# Minibinder variants against an Actinomycetes sugar ABC transporter substrate-binding protein

The target is a sugar ABC transporter substrate-binding protein from Actinomycetes, or possibly one domain of it.

Target sequence: MMRDAVFLPLTMEAAGNCTSGLRHKAEAANRAAADCWTALVGDCDTTSRRTLILTLHDLSEATAGTVQYRRVAEAEALIDEAVREGDGEEFAEALVGYDLAVATVLSRLRSQSA

Starting binder sequence: SFDRLLSFFKELEKMNPEERGKYIFKLVKILNPKEFSDEDLEKAKKVANETEDLELKSFMLFLVAVIKHFKAQ

Co-folded model of the target and the binder:
């Protein structure tokens, strides 16, 4: 069991009752967020940005076809902008917004699929 | 040290989302994360999980997550 910090807490909770594929996407995005946050706080130029963008996009695409997908995609773009600018303050705000948006979608997907 | 974590949560309650992001980022740059025991962090996590406002809850849990992450470094 991973005892690491949870950077997407609402999404991780919602994904816990989803398919293993969706849980793995959420776990990958969570680990990438931790790495990227570390880089941003340390003012280091890193390749962690690429990993985060890839894992977030992969997770976002799991929400494709829902009425909320645009909201998820907009939140993803805000994270991408914060990371590109090296702005840890905006990263924190954007990541929380993304977490809420994705968790909302995942909760609705479970209801529709049940 | 647990009281310090609770005081951070009380400050977050007073803020809008933009202010919360700024607060957490600035706080992490000045804190020594090893000042907080694993026990205190778990207690803070329990308090955050009792919070009904999901956006606030997310910021509380994010703060705990960041502290735990840097403590493990």
């Amino acid at each position: 069991m991973m005892r690491d910090a949870v950077f997407l807490p609402l999404t991780m909770e919602a994904a816990g009752n989803c398919t293993s594929g969706l849980r793995h996407k959420a776990e990958a995005a969570n680990r990438a967020a931790a790495d990227c946050w570390t880089a941003l706080v340390g003012d280091c130029d890193t390749t962690s940005r690429r990993t985060l963008i890839l894992t977030l996009h992969d997770l976002s695409e799991a929400t494709a076809g829902t009425v909320q997908y645009r909201r998820v995609a907009e939140a993803e773009a805000l994270i991408d902008e914060a990371v590109r600018e090296g702005d840890g303050e905006e990263f924190a705000e954007a990541l929380v917004g993304y977490d809420l948006a994705v968790a909302t979608v995942l909760s609705r997907l479970r209801s529709q699929s049940a | 040290s647990f009281d310090r974590l609770l005081s951070f949560f009380k400050e977050l309650e007073k803020m809008n989302p933009e202010e919360r992001g700024k607060y957490i980022f600035k706080l992490v740059k000045i804190l020594n994360p090893k000042e907080f025991s694993d026990e205190d962090l778990e207690k803070a996590k329990k308090v955050a999980n009792e919070t009904e406002d999901l956006e606030l809850k997310s910021f509380m849990l994010f703060l705990v997550a960041v502290i735990k992450h840097f403590k493990a470094q």

All structures and binding outcomes here are computed predictions, and none comes from an experiment.

## 1. E18->K

Q: Binder E18, in helix 2, sits near the target's like-charged E90. Is the effect of E18->K on predicted affinity enhancing, neutral or detrimental?

A: Enhancing. K18 rests against target E93, and replacing an acid with a base probably relieves repulsion. This variant becomes the template, the best design so far, on which new substitutions are made.

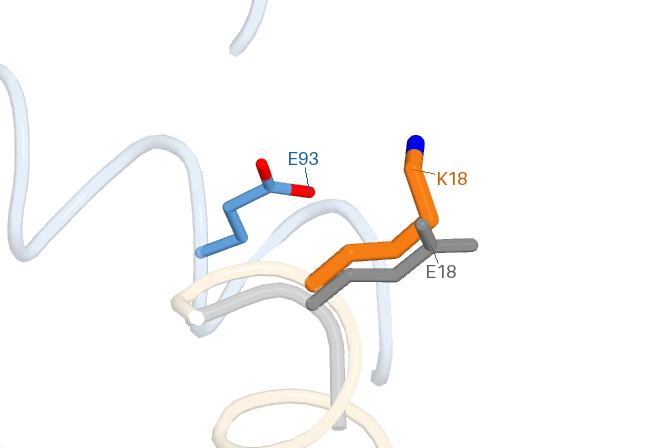
E18->K beside target E93, with the old side chain in gray, the new one in orange and target residues in blue. The close-ups each come from a single predicted structure, whose polar contacts are dashed; the text follows the consensus of the predictions, so the two can differ.

## 2. V28->F

Q: Binder V28, in helix 2, touches target V41. Does V28->F reduce predicted affinity?

A: No, it leaves it about as is. F28 reaches target W37 as well as V41, but binder F62 loses contact with target V96, perhaps offsetting the gain. The template keeps V28.

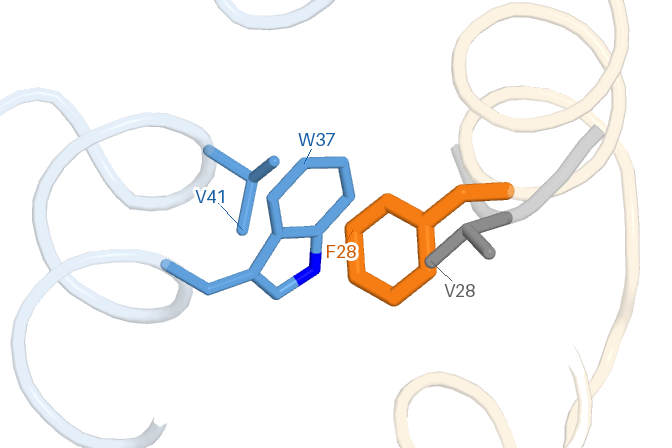
V28->F with target W37 and V41.

## 3. K57->Y

Q: Binder K57, in helix 4, lies against target L10 and forms a salt bridge with E13. Is the K57->Y variant an improvement over the template?

A: No, it is predicted to be a step backward. Y57 still meets target L10, but an uncharged ring cannot replace the salt bridge, which likely explains the loss.

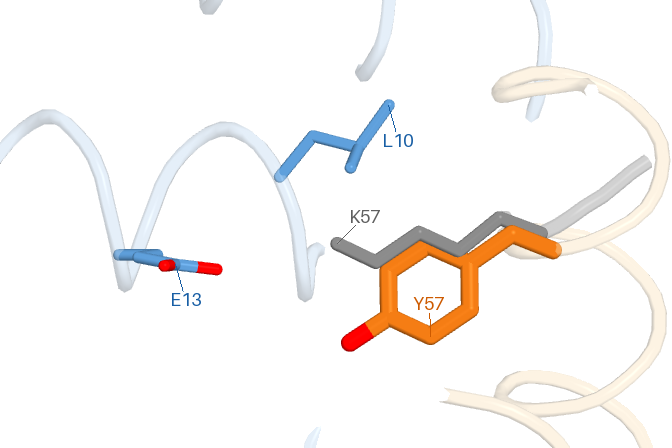
K57->Y with target L10 and E13.

## 4. F25->E

Q: Binder F25, in helix 2, contacts target W37, G88 and E89. Is the F25->E variant worse at binding than the template?

A: Yes, it is predicted to be worse. E25 hydrogen-bonds to the backbone of target G88 and E89, but loses W37 and brings negative charge near the target's D87 and E89. Those costs seem to outweigh the new bonds.

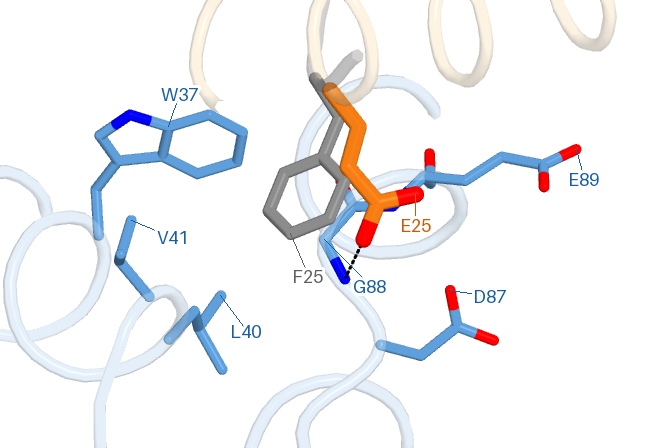
F25->E among target W37, L40, V41, D87, G88 and E89.

## 5. K68->E

Q: Binder K68, in helix 4, has no lasting contact with the target. How should K68->E affect complex formation?

A: Complex formation is predicted to be strongly favored. E68 only grazes target A5, and binder H69 loses a hydrogen bond to the backbone of target A34, so the contacts do not explain the gain. E68 joins K18 in the template.

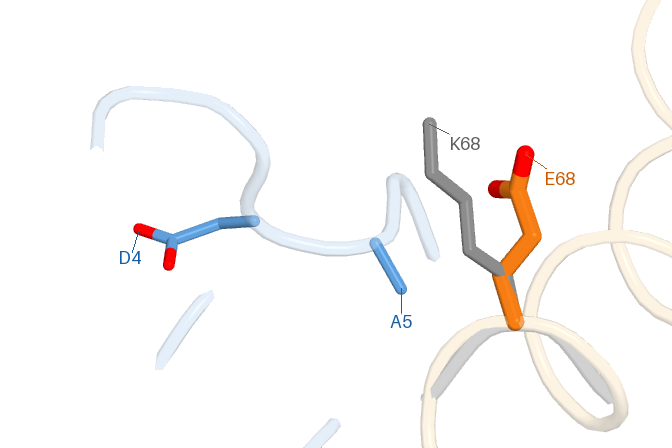
K68->E with target D4 and A5.

## 6. F25->N

Q: Binder F25 now lies against target W37, V41, G88 and E89. Could F25->N weaken the interaction?

A: Yes, it is expected to weaken it. N25 keeps only target G88 and E89, and binder V28 also parts from target W37. A short polar side chain probably covers this patch poorly.

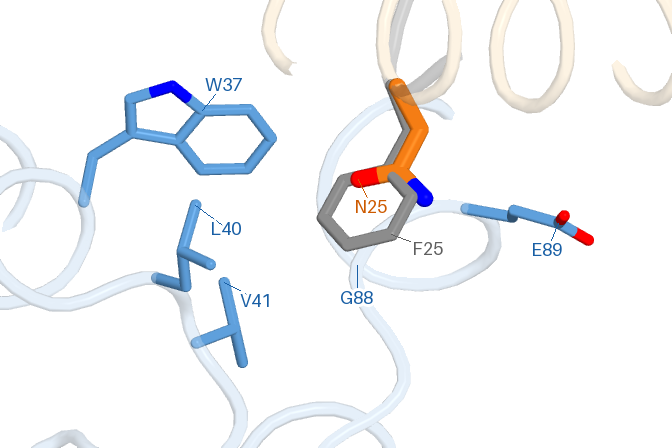
F25->N among target W37, L40, V41, G88 and E89.

## 7. L54->I + E55->W

Q: Binder L54 and E55, in helix 4, both touch target L100. Is L54->I + E55->W enhancing, neutral or detrimental for predicted affinity?

A: Strongly detrimental. The binder cannot be placed reliably, so its new contacts are unknown. A bulky tryptophan or a beta-branched isoleucine might disturb the fit, but their effects cannot be separated.

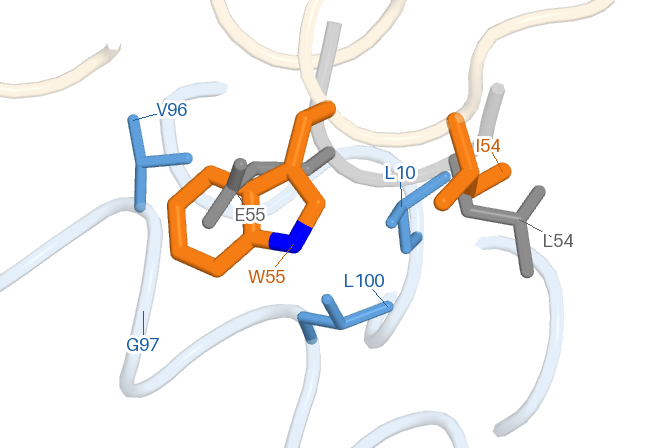
L54->I + E55->W with target L10, V96, G97 and L100.

## 8. H69->T

Q: Binder H69, in helix 4, contacts target F7 and A34 and hydrogen-bonds to T38. Does H69->T reduce modelled affinity?

A: No, it stays about the same. T69 only brushes target A5, F7 and T38, while binder A65 loses target V6 and binder F70 loses target W37 and T38. The contacts do not explain this tolerance. The template retains H69.

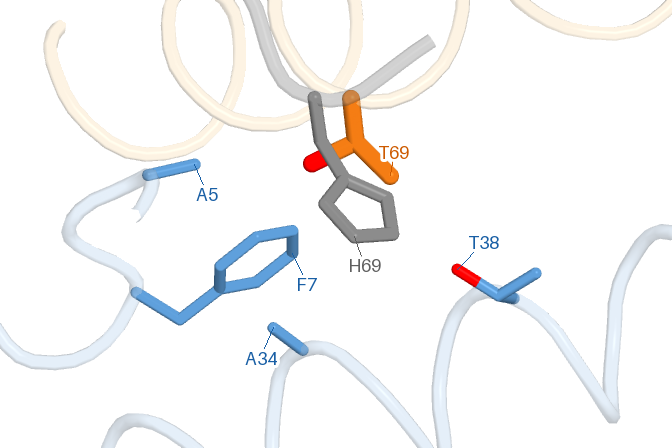
H69->T with target A5, F7, A34 and T38.

## 9. F70->Y

Q: Binder F70, near the end of helix 4, covers target W37, T38 and V41. Is the F70->Y variant an improvement over the template?

A: No, its predicted binding is on par. Y70 loses target T38 but keeps W37 and V41, suggesting that either aromatic ring serves. F70 stays.

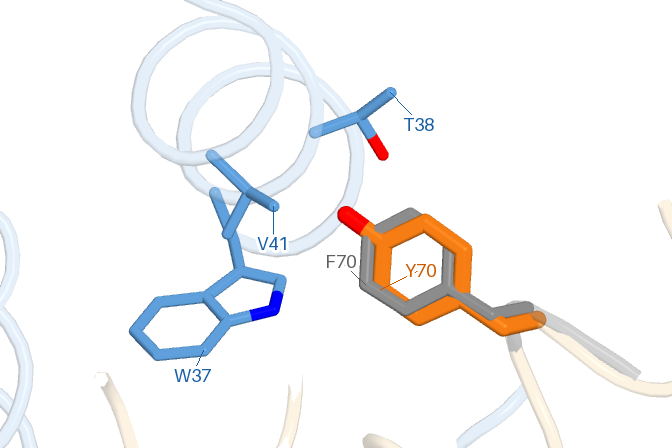
F70->Y with target W37, T38 and V41.

## 10. L61->H + A65->S

Q: In helix 4, binder L61 meets target P9, and binder A65 meets target V6 and F7. Is the L61->H + A65->S variant worse at binding than the template?

A: Yes, it is predicted to be much worse. H61 still touches target P9, while S65 contacts target A5 and V6 and hydrogen-bonds to the V6 backbone. The contact with target F7 goes, as does binder K57's salt bridge to target E13. Added polarity may suit this nonpolar stretch poorly, though neither substitution can be singled out.

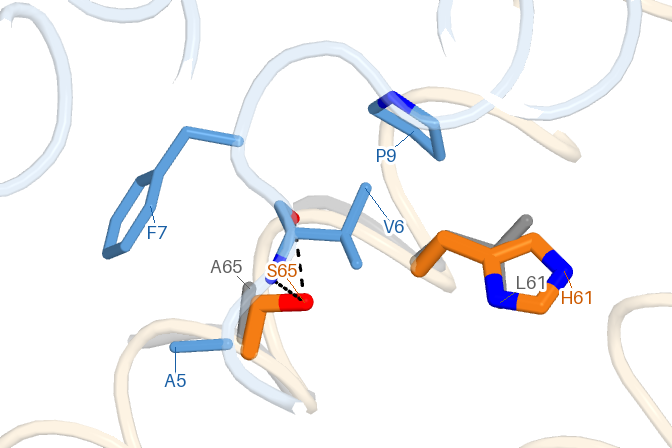
L61->H + A65->S with target A5, V6, F7 and P9.

## 11. F59->K

Q: Binder F59, in helix 4, rests on target E93 and V96. What should F59->K do to complex formation?

A: Complex formation is predicted to be strongly disfavored, and no dependable bound arrangement emerges. Although lysine could in principle pair with target E93, the ring's nonpolar packing probably matters more.

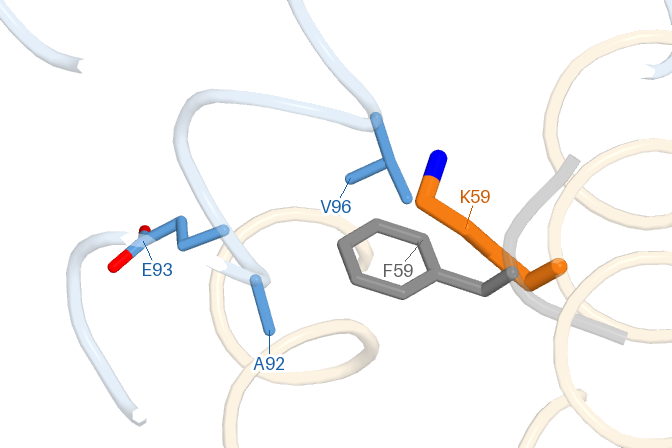
F59->K with target A92, E93 and V96.

## 12. K26->R + V28->F

Q: In helix 2, binder K26 skims target E89, and binder V28 contacts target W37 and V41. Could K26->R + V28->F weaken the interaction?

A: Yes, it is expected to weaken it greatly. R26 forms a salt bridge with target E89 and F28 keeps the valine's partners, but binder F25 loses target V41. V28->F alone is neutral on an earlier template, which hints that R26 or the combination disturbs the packing.

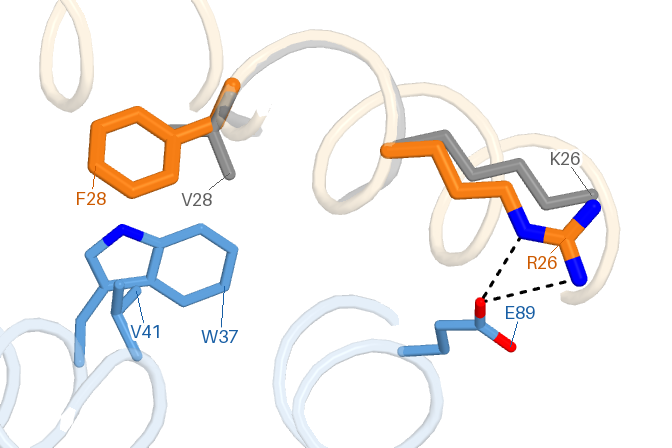
K26->R + V28->F with target W37, V41 and E89.

## 13. K22->Y

Q: Binder K22, in helix 2, lies along target E89. Is the effect of K22->Y on computed affinity enhancing, neutral or detrimental?

A: Detrimental, by a wide margin. Y22 still touches target E89, but binder V28 loses target W37. Removing a positive charge beside an acidic surface may contribute, as may the ring's bulk.

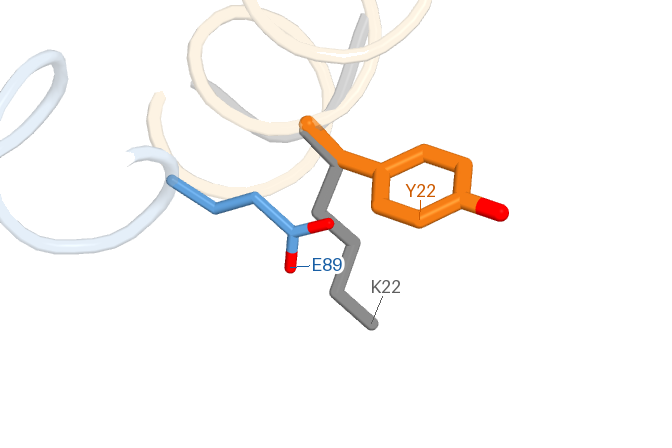
K22->Y beside target E89.

## 14. A65->Y

Q: Binder A65 sits against V6 and F7 in a target loop. Does A65->Y reduce predicted affinity?

A: Yes, it reduces it sharply. Y65 keeps target V6 but loses F7, while binder H69 picks up target A5. There is probably too little room here for a large ring.

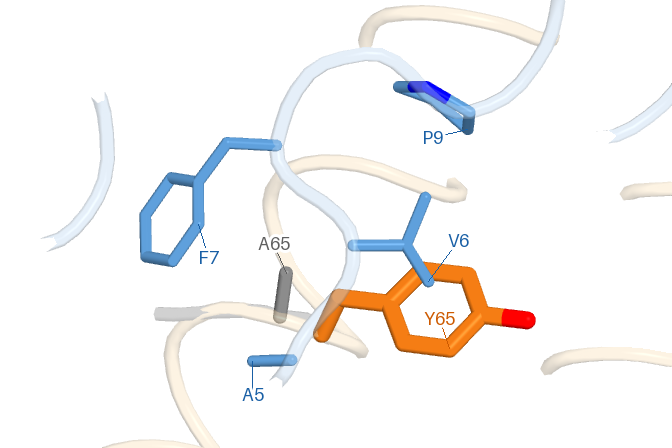
A65->Y with target A5, V6, F7 and P9.

## 15. F25->K

Q: Binder F25 spans target W37, V41, G88 and E89. Is the F25->K variant an improvement over the template?

A: No, it is predicted to be on par, and F25 stays. K25 touches only target G88 and E89. Other contacts shift: binder V28 and F62 lose target W37, for example, while binder V66 gains target L40. A long, positive side chain near target E89 may make up for the missing ring.

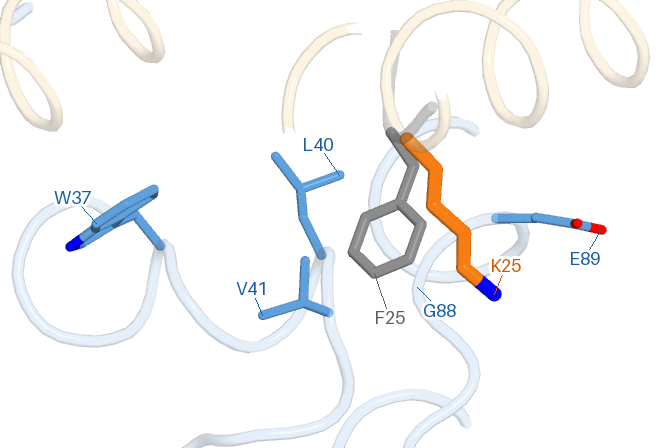
F25->K among target W37, L40, V41, G88 and E89.

## 16. S58->Y

Q: Binder S58, in helix 4, touches target L10 and hydrogen-bonds to D99. Is the S58->Y variant worse at binding than the template?

A: Yes, it is predicted to be far worse. The modelled complex is too uncertain to assign contacts. Tyrosine likely overfills a space where serine fits and reaches target D99.

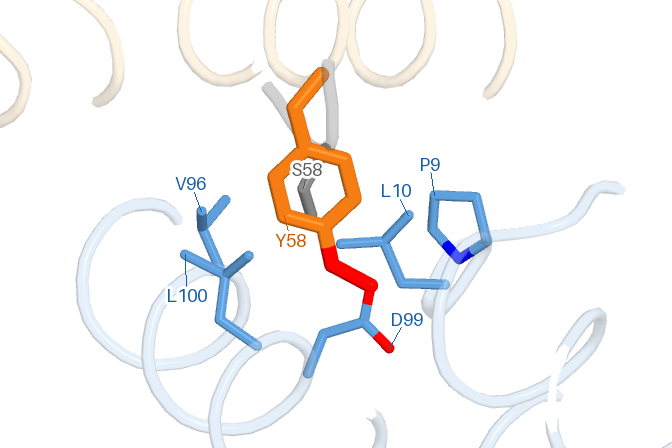
S58->Y with target P9, L10, V96, D99 and L100.

## 17. P17->S + V66->S

Q: Binder P17, in helix 2, lightly touches target E93, and binder V66, in helix 4, contacts target F7 and W37. How should P17->S + V66->S affect complex formation?

A: Complex formation is predicted to be strongly favored. S17 settles against target E93, and S66 hydrogen-bonds to target W37. Binder F25 also gains target L40, and binder K29 forms a salt bridge with target D43. The helices may seat better, though neither serine can be credited alone. Both enter the template.

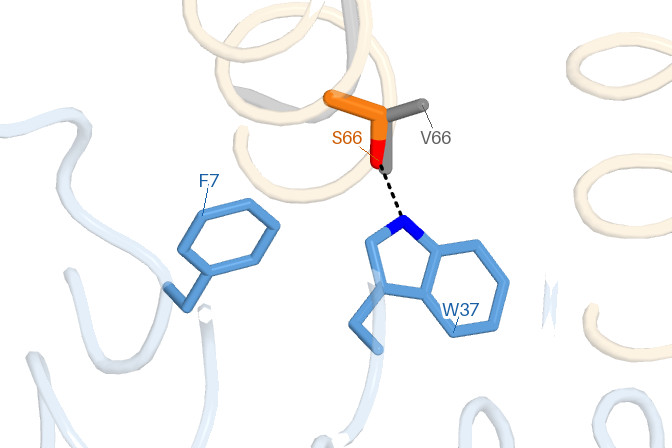
V66->S with target F7 and W37.

## 18. F25->S

Q: Binder F25 now contacts target W37, L40, V41, G88 and E89. Could F25->S weaken the interaction?

A: Yes, a large weakening is predicted. S25 keeps only target E89. Binder I24 loses target W37, and binder K29 loses its bonds to target D43 and the V41 backbone. Despite some new contacts elsewhere, serine seems too small to fill this site.

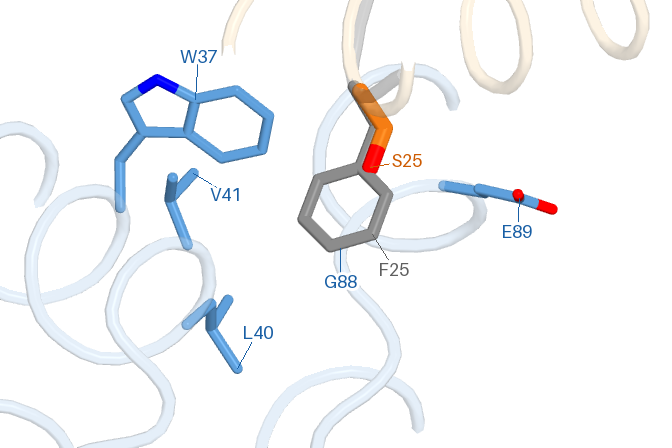
F25->S among target W37, L40, V41, G88 and E89.

## 19. D38->L + F62->S

Q: Binder D38, in helix 3, makes no consistent target contact, while binder F62, in helix 4, nestles among target F7, W37, A92 and L95. Is D38->L + F62->S enhancing, neutral or detrimental for predicted affinity?

A: Detrimental. L38 likewise finds no regular partner, and S62 only grazes target F7 and V96. Binder K26 gains a salt bridge to target E89, but binder K29 loses its own to target D43. The missing ring is a plausible cause, though the pair does not isolate it.

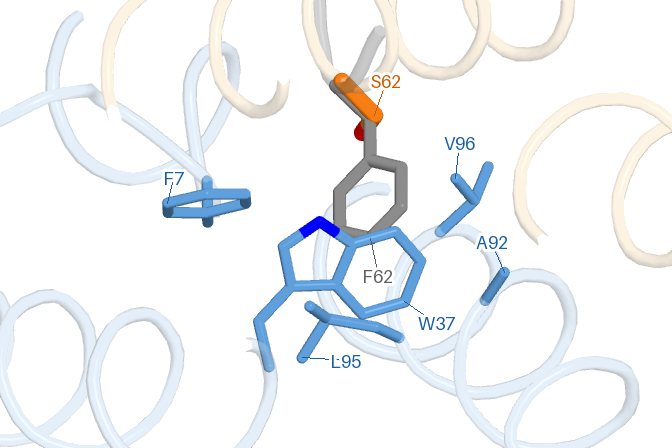
F62->S with target F7, W37, A92, L95 and V96.

## The overall ranking

The best design is variant 17, which carries P17->S + E18->K + V66->S + K68->E. It is predicted to bind far better than the starting binder, and its interface is modelled with confidence.

Final binder sequence: SFDRLLSFFKELEKMNSKERGKYIFKLVKILNPKEFSDEDLEKAKKVANETEDLELKSFMLFLVASIEHFKAQ

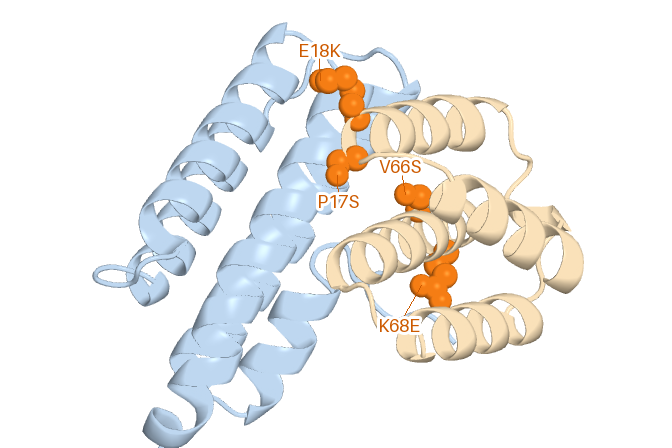
The whole final complex, with the target in pale blue, the binder in pale orange and side chains that differ from the start as orange spheres.

## What this target wants from a binder

The predictions favor a nonpolar core carried by binder helices 2 and 4. Binder F25, F62 and F70 surround target W37, while binder F59 covers target V96 and binder L61 meets target P9. At binder position 25, lysine matches phenylalanine on the template where it is tried, but glutamate, asparagine and serine fall short. The binder also tolerates F28, T69 or Y70 individually, without gain.

Around that core, the predictions favor positive side chains facing acids: binder K18 by target E90 and E93, K22 by target E89, K29 by target D43 and K57 by target E13. They also favor small residues at binder S58 and A65, the pair S17 and S66, and E68, whose benefit the contacts leave unexplained.

The changes to avoid are large rings at binder positions 58 and 65, tyrosine in place of K22 or K57, and lysine in place of F59. The paired substitutions at 54 and 55, 61 and 65, 26 and 28, and 38 and 62 also lower predicted binding. A new hydrogen bond or salt bridge is no assurance of a predicted gain when existing packing is lost with it.